Designing a nanobody against UPF0200 protein APE_1753.1

The target is UPF0200 protein APE_1753.1 from Aeropyrum: MASPNRLIVAVTGLPGSGKSVVARIVAEELGLEVKVMGDVVREETVRRGLEPTPENVERVARMLREELGRAAVAKLLAERLEPGRSYVLDGLRSVEEAEVLARAGWRVFIIGVYAPRKQRLERLMRRRRSGETLWEVLELRDASNIELGVGEALALSDYLIVNTGSLEDLEFEARRAARVAICGGDP

The starting nanobody, numbered sequentially along its chain, is: QVQLVESGGGSVQAGGSLRLSCAASGNISLIYYMGWFRQGPGKEREGVASIITSNGYTYYTDSVKGRFTISQDNAKNTIYLQMNSLKPEDTAMYFCAGLRDGDFGFLDPADYDYWGRGTQVTVSS

Folding the sequences together gives this model.
Amino acid sequence: MASPNRLIVAVTGLPGSGKSVVARIVAEELGLEVKVMGDVVREETVRRGLEPTPENVERVARMLREELGRAAVAKLLAERLEPGRSYVLDGLRSVEEAEVLARAGWRVFIIGVYAPRKQRLERLMRRRRSGETLWEVLELRDASNIELGVGEALALSDYLIVNTGSLEDLEFEARRAARVAICGGDP
Amino acid sequence: QVQLVESGGGSVQAGGSLRLSCAASGNISLIYYMGWFRQGPGKEREGVASIITSNGYTYYTDSVKGRFTISQDNAKNTIYLQMNSLKPEDTAMYFCAGLRDGDFGFLDPADYDYWGRGTQVTVSS
Repeated sequence: MASPNRLIVAVTGLPGSGKSVVARIVAEELGLEVKVMGDVVREETVRRGLEPTPENVERVARMLREELGRAAVAKLLAERLEPGRSYVLDGLRSVEEAEVLARAGWRVFIIGVYAPRKQRLERLMRRRRSGETLWEVLELRDASNIELGVGEALALSDYLIVNTGSLEDLEFEARRAARVAICGGDP
Repeated sequence: QVQLVESGGGSVQAGGSLRLSCAASGNISLIYYMGWFRQGPGKEREGVASIITSNGYTYYTDSVKGRFTISQDNAKNTIYLQMNSLKPEDTAMYFCAGLRDGDFGFLDPADYDYWGRGTQVTVSS
């Protein structure tokens, strides 16, 4: 039986916000496959003969925008997704990407995941970053994501999770957001 | 809450082979990437190989390409590192690592959240 409303639950947020945890929990709750937006770029980086370092991945993302426009990664993803299936997308970077997926036939529901910069820095410090100051790395990643459009995607999200509590609080809110995505947000 | 346990290390002569295993347990459904890292005497920890758990995509540092193979068995929550044509330069403590953030993490040890205690690989000439 084909679904008349193909759903993408797109999760967006700055690094360290908890967006990947939310994406996994939403996918578990809804029984959906997770697609990671950054994996499309990482695969393309390797296909172009480059080591998939953060710098090279950002460089290839910019090259893709020059070649295919601002929503290039979403265009590549739309070509790779199976028609008639629903997905969770981890790492939506702009509202333009959501619009590309919508024009390709999916109903897109955006979950924003916000956490304060200090809290995100604290989470990243536990990773014991080598050879770099942690706030400089976070500032570079934030600047890149904001340039791509994450700030606007957060502001225009259909559901916003403010991640200032425990992991258990985040998991509870993610399951609630998943239920809203299939029950309450359908036009 | 995630535990990673490496095994399979040991001593071998140059040209030999070893297979490392890393068994993951605990709240492992949140792990996006797993990888192998190594630290030689007096050196910083460096990436060797990584795998995206959902689709099996792999990456290798240049010095091990063609000699090492990372693989996974998701039914056993285990990744492997098959190390062939071993060289004395491969002597190091080898660590398994896991990452729950989908943004980055192929071979940068600073990005990984969970670490095993390591297993020693010694390659004699």

All structures and binding effects here are computational predictions, not experimental measurements.

Trial 1. The first swap is I31->D in the binder's CDR1. The starting design has no reliable placement on the target, so I31 has no known partners. Predicted binding is reduced. The aspartate version is just as hard to place, which leaves no contacts to explain the drop. The starting design remains the current lead.

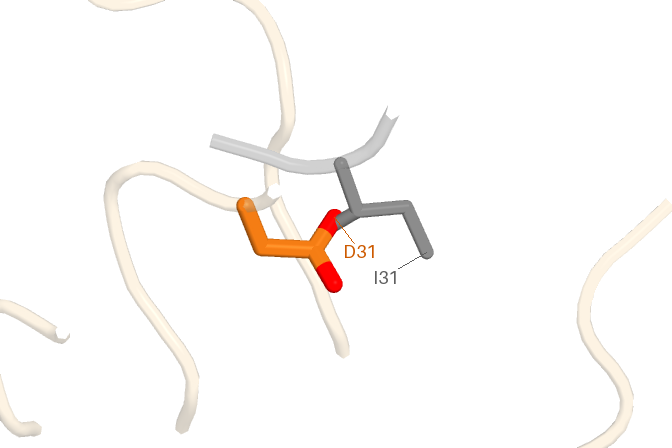
The I31->D site, with no target residue near enough to draw; close-ups show old side chains in gray, new ones in orange and target residues in blue. Only one of the repeated predictions is pictured each time, with dashes for its possible hydrogen bonds; the text counts only contacts that most of the models share.

Trial 2. S29->N in CDR1 comes with D113->G in CDR3, and neither old residue has contacts that can be trusted. The pair underperforms in silico. The binder still finds no dependable position, so the cause is unclear, and both swaps are dropped.

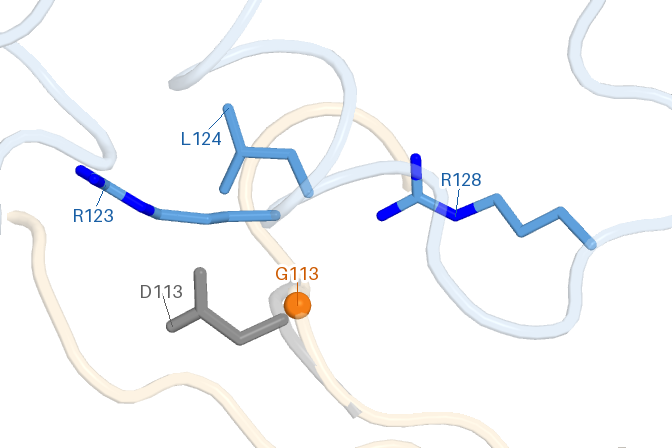
D113->G near target R123, L124 and R128, with the old binder laid onto the new pose.

Trial 3. L30->I in CDR1 and G102->S in CDR3 are made on the same unsettled starting design. Together they are expected to enhance affinity. A defined pose now emerges: I30 rests against V21 and I25 on a target helix, while S102 hydrogen-bonds to the target's K19, S20 and D90. A hydrophobic contact and a polar anchor could each help, and their shares cannot be separated. This becomes the current lead.

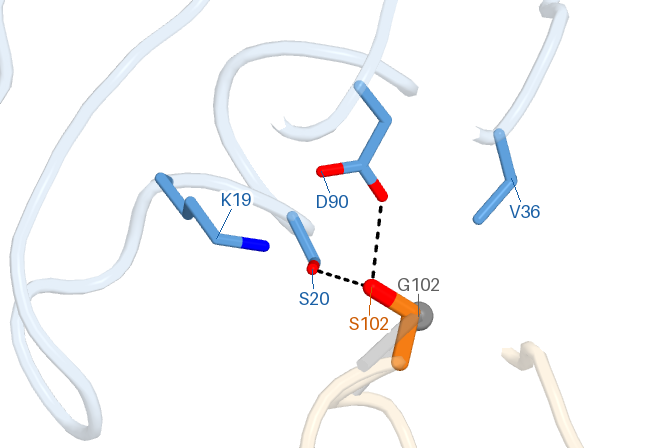
G102->S among target K19, S20, V36 and D90.

Trial 4. Y57->I replaces a CDR2 tyrosine that lies against the target's helical R42 and E43. The modelled interaction gets stronger. Isoleucine keeps those partners and adds target P52, while binder Y32 meets target D39 and binder N55 hydrogen-bonds to E43. The smaller side chain may let the loop settle closer. The swap is carried forward.

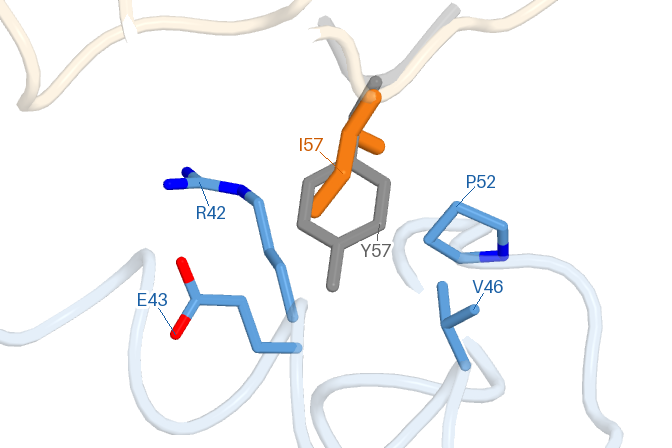
Y57->I beside target R42, E43, V46 and P52.

Trial 5. S29->G removes a CDR1 side chain that only grazes target R24, I25 and E28. Predicted binding is essentially unchanged. Glycine still brushes R24, and the neighboring binder I30 loses touch with I25. The serine side chain seems to contribute little, and the current lead stays.

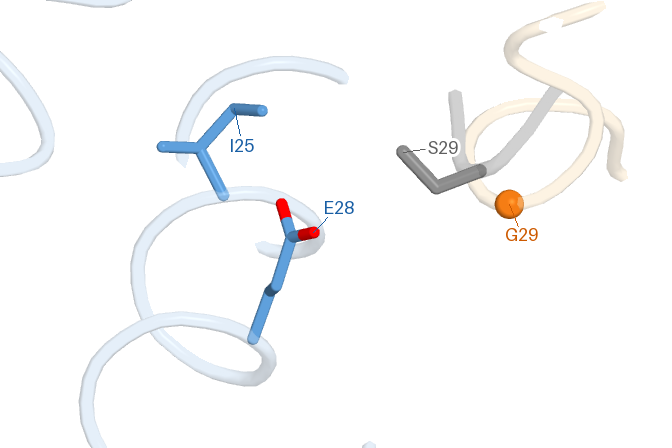
S29->G near target I25 and E28.

Trial 6. Two CDR3 swaps come next: R100->L, where arginine leans on target V21, and A110->W, where alanine touches target R128. The design performs about as well as the current lead in silico. Leucine keeps the V21 contact, tryptophan spreads across R127, R128 and R129, and binder F104 meets target G16. The extra contact brings no net gain, though opposing effects could be cancelling. Neither swap is kept.

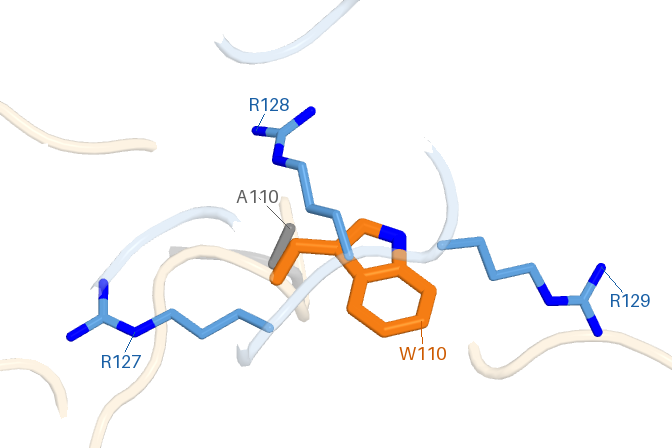
A110->W alongside target R127, R128 and R129.

Trial 7. S102->I exchanges the CDR3 serine that hydrogen-bonds to target K19, S20 and D90. This is predicted to diminish binding sharply. Isoleucine presses against K19, V36 and D90, but has no hydroxyl to offer them. A new backbone hydrogen bond to target R42, and one from binder S54 to target D39, fail to compensate. Covering charged groups with a nonpolar side chain is probably costly, so serine stays.

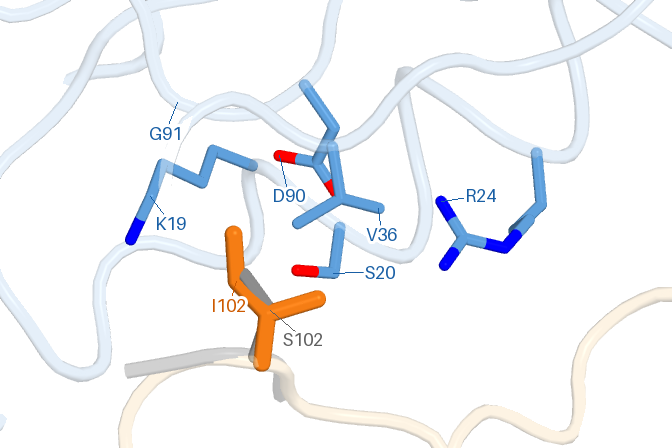
S102->I surrounded by target K19, S20, R24, V36, D90 and G91.

Trial 8. Y59->L alters a CDR2 tyrosine that makes only glancing contact with T53 in a target loop. Predicted binding is greatly improved. Leucine nestles against both P52 and T53. Farther away, binder Y32 leaves target D39 and hydrogen-bonds to D90 and the backbone of S20. Leucine may fit this loop in a way that seats the whole binder better, and the design takes over as the current lead.

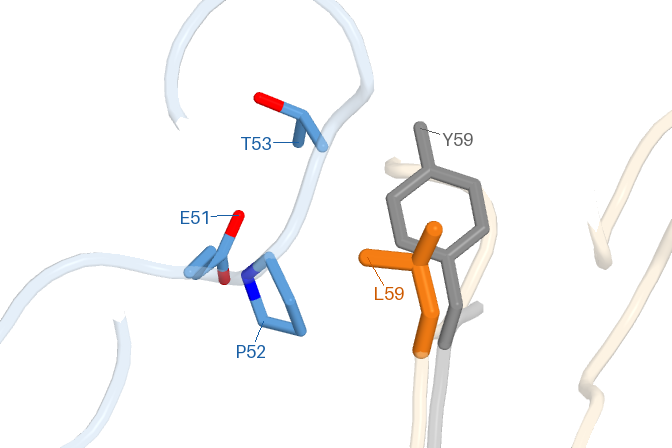
Y59->L next to target E51, P52 and T53.

Trial 9. G105->E and D111->F both fall in CDR3. The glycine has no lasting target contact, and the aspartate merely skims target R127 and R141. The combination outperforms the current lead in silico. E105 forms a salt bridge with R141 and lies against target P54, while F111 meets V137 on a target helix. Binder S29 and D101 also gain hydrogen bonds to target R24 and G16, respectively. Charge pairing and hydrophobic contact are both plausible contributors, and both swaps are carried forward.

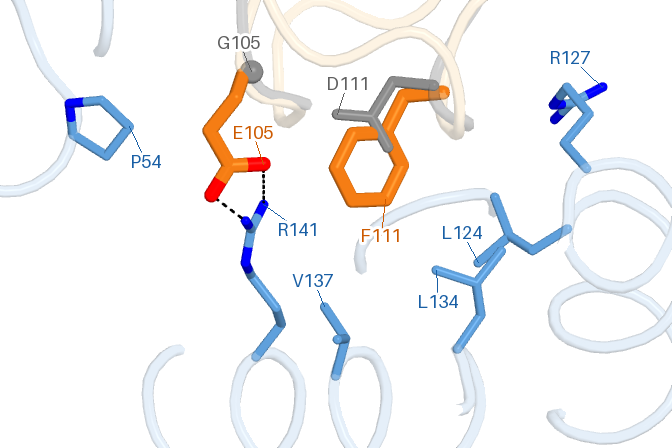
D111->F and G105->E with target P54, L124, R127, L134, V137 and R141.

Trial 10. L59->Y puts tyrosine back where leucine sits against target P52 and T53. The modelled interaction gets much weaker. Tyrosine reaches the same residues, so the local contacts alone do not explain it. Elsewhere, binder S29 loses its bond to target R24, and binder Y33 and I52 lose contact with target D39 and R42, respectively. The larger ring may shift the binder's seating, in line with trial 8. Leucine is retained.

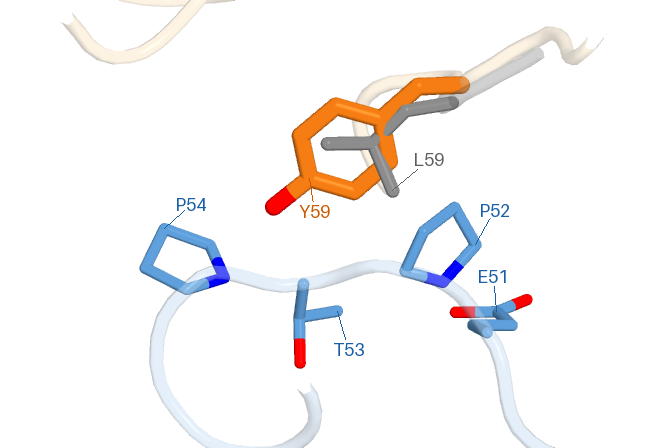
L59->Y by target E51, P52, T53 and P54.

Trial 11. S102->D is paired with D108->M in CDR3. The serine hydrogen-bonds to target K19, S20 and D90, and the aspartate makes a salt bridge with target R129. The pair is expected to reduce affinity substantially. D102 gains a salt bridge with K19 but sits close to the like-charged D90, and M108 finds no stable partner. Several CDR1 contacts also vanish. Repulsion and the lost R129 bridge could each be responsible, and both swaps are discarded.

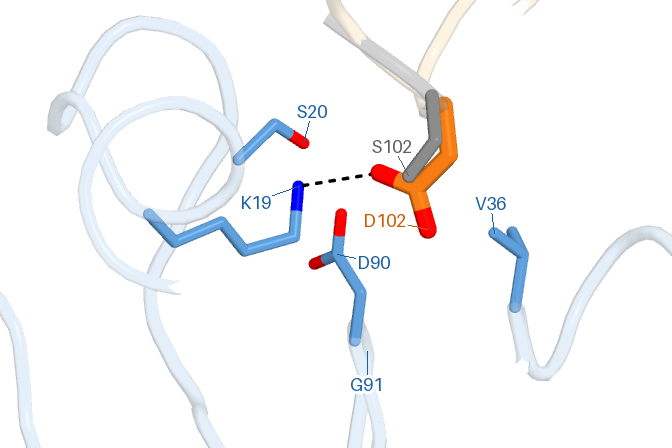
S102->D amid target K19, S20, V36, D90 and G91.

Trial 12. Y112->P changes a CDR3 residue whose backbone hydrogen-bonds to target R127. Predicted binding is reduced. Proline makes no lasting contact, and binder Y32 moves from target S20 toward D39 and R42. Proline restricts the backbone and lacks an amide hydrogen, either of which could cost the R127 bond. The current lead is unchanged.

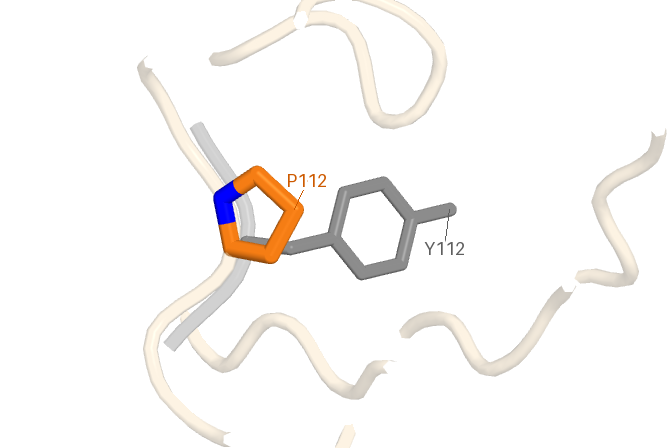
The Y112->P site, with no target residue close enough to draw.

Trial 13. I30->T in CDR1 accompanies I52->L in CDR2. I30 lies against target V21 and I25, and I52 against target D39 and R42. This design badly underperforms in silico. Threonine only brushes R24, leucine scarcely reaches its old partners, and binder N27 and Y32 lose hydrogen bonds. Added polarity at 30 and different branching at 52 may both loosen the fit, but neither can be singled out. Both isoleucines stay.

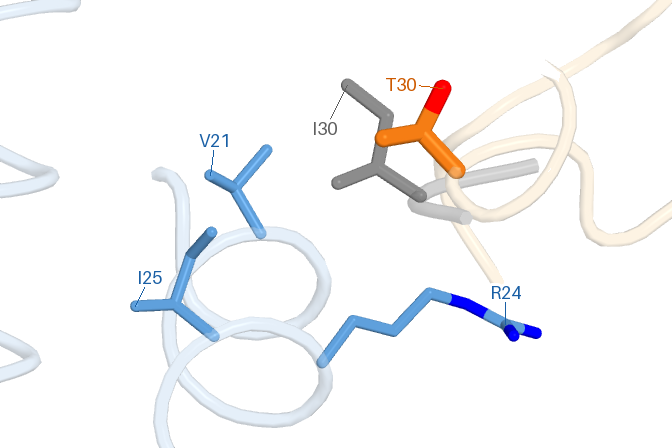
I30->T near target V21, R24 and I25.

Trial 14. E105->Q neutralizes the CDR3 glutamate that touches target P54 and pairs with R141. The swap is predicted to diminish binding. Glutamine, nearly the same shape, keeps the P54 contact but cannot form the salt bridge. This suggests that the charge itself matters and that E105 supplies at least part of the gain in trial 9. Glutamate is kept.

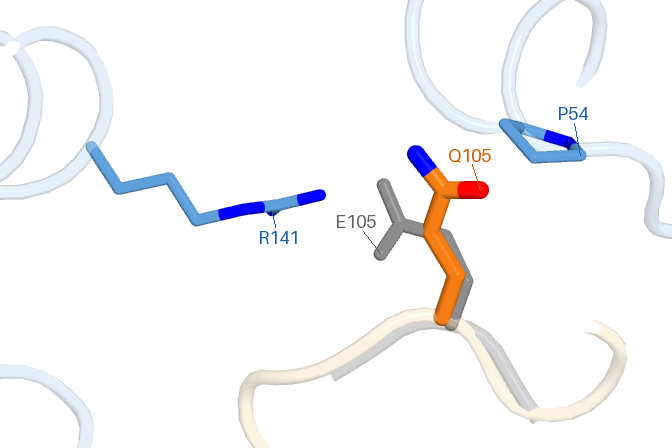
E105->Q with target P54 and R141.

Trial 15. N27->D in CDR1 is combined with L59->V in CDR2. The asparagine hydrogen-bonds to target E171, and the leucine covers target P52 and T53. Predicted binding falls steeply. D27 now places a negative charge beside E171, the shorter valine reaches only P52, and binder Y32 again trades S20 for D39 and R42. Charge repulsion and lost reach are both credible causes, and neither swap survives.

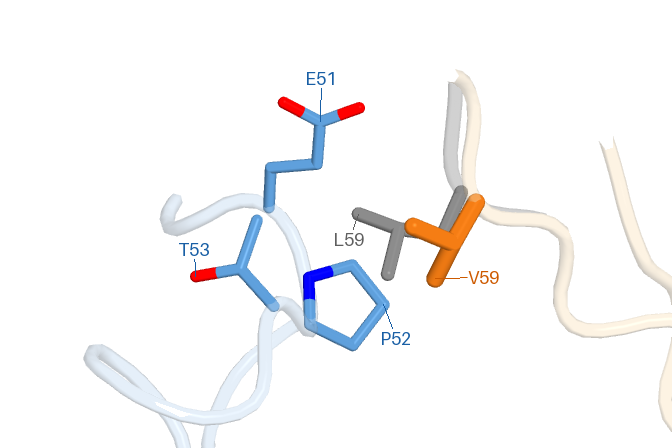
L59->V beside target E51, P52 and T53.

Trial 16. Y32->S in CDR1 comes with Y112->L in CDR3. Y32 lies among target S20, R24, V36 and D90, hydrogen-bonding to D90 and the S20 backbone, while Y112 holds target R127 through its own backbone. The modelled interaction weakens. S32 manages only a hydrogen bond to R24, whereas L112 preserves the R127 bond. Losing the ring at 32 looks the likelier cause, although the swaps are not tested separately. The current lead holds.

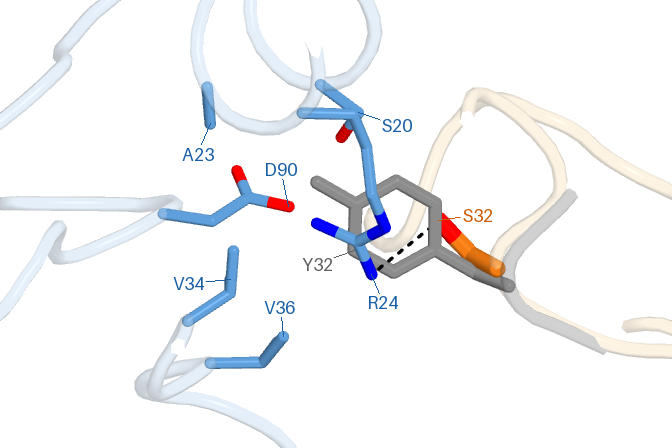
Y32->S among target S20, A23, R24, V34, V36 and D90.

Trial 17. I52->P replaces the CDR2 isoleucine that rests against target D39 and R42. The swap is expected to reduce affinity. Proline has no persistent target contact, and although binder I57 picks up R42, binder Y32 gives up S20 and its bond to D90 in favor of D39. Isoleucine's shape probably helps support the pose, so it stays.

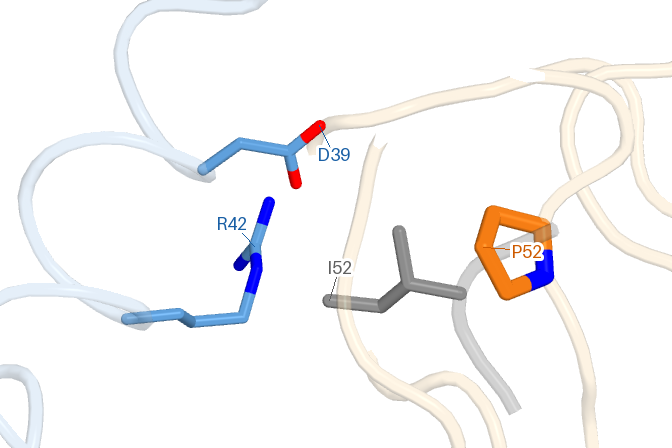
I52->P near target D39 and R42.

The best design overall comes from trial 9 and carries L30->I, Y57->I, Y59->L, G102->S, G105->E and D111->F. It has a confidently modelled interface and far outperforms the start in silico.

Its sequence is: QVQLVESGGGSVQAGGSLRLSCAASGNISIIYYMGWFRQGPGKEREGVASIITSNGITLYTDSVKGRFTISQDNAKNTIYLQMNSLKPEDTAMYFCAGLRDSDFEFLDPAFYDYWGRGTQVTVSS

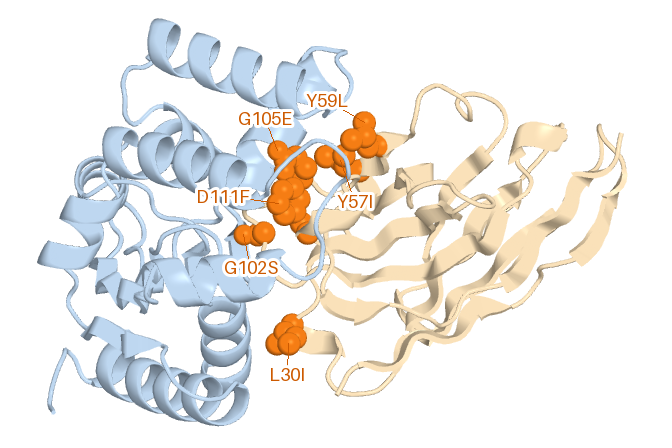
The whole final complex, with the target in pale blue, the binder in pale orange and side chains that differ from the start as orange spheres.

What does this target want from a binder? At the polar site formed by its K19, S20 and D90, the predictions favor a small, neutral hydrogen-bonding residue at binder position 102, together with a tyrosine at 32 that reaches S20 and D90.

Around that site they favor aliphatic side chains of the right shape: binder I30 against target V21 and I25, I52 against D39 and R42, and I57 and L59 against the P52 loop. Leucine over tyrosine at 59 is the best-supported preference, seen in both directions. Binder F111 meets target V137, though its own contribution is untested.

The target's basic residues suit an acidic CDR3. Glutamate at 105, facing R141, has direct support, and the final model also pairs binder D103 with K19, D108 with R129 and D113 with R127.

The predictions disfavor isoleucine at 102 and proline at 52 or 112. With less certainty, since the evidence comes from paired swaps, they also argue against acidic residues facing target D90 or E171, and against shrinking the side chains at binder positions 30, 32 and 59.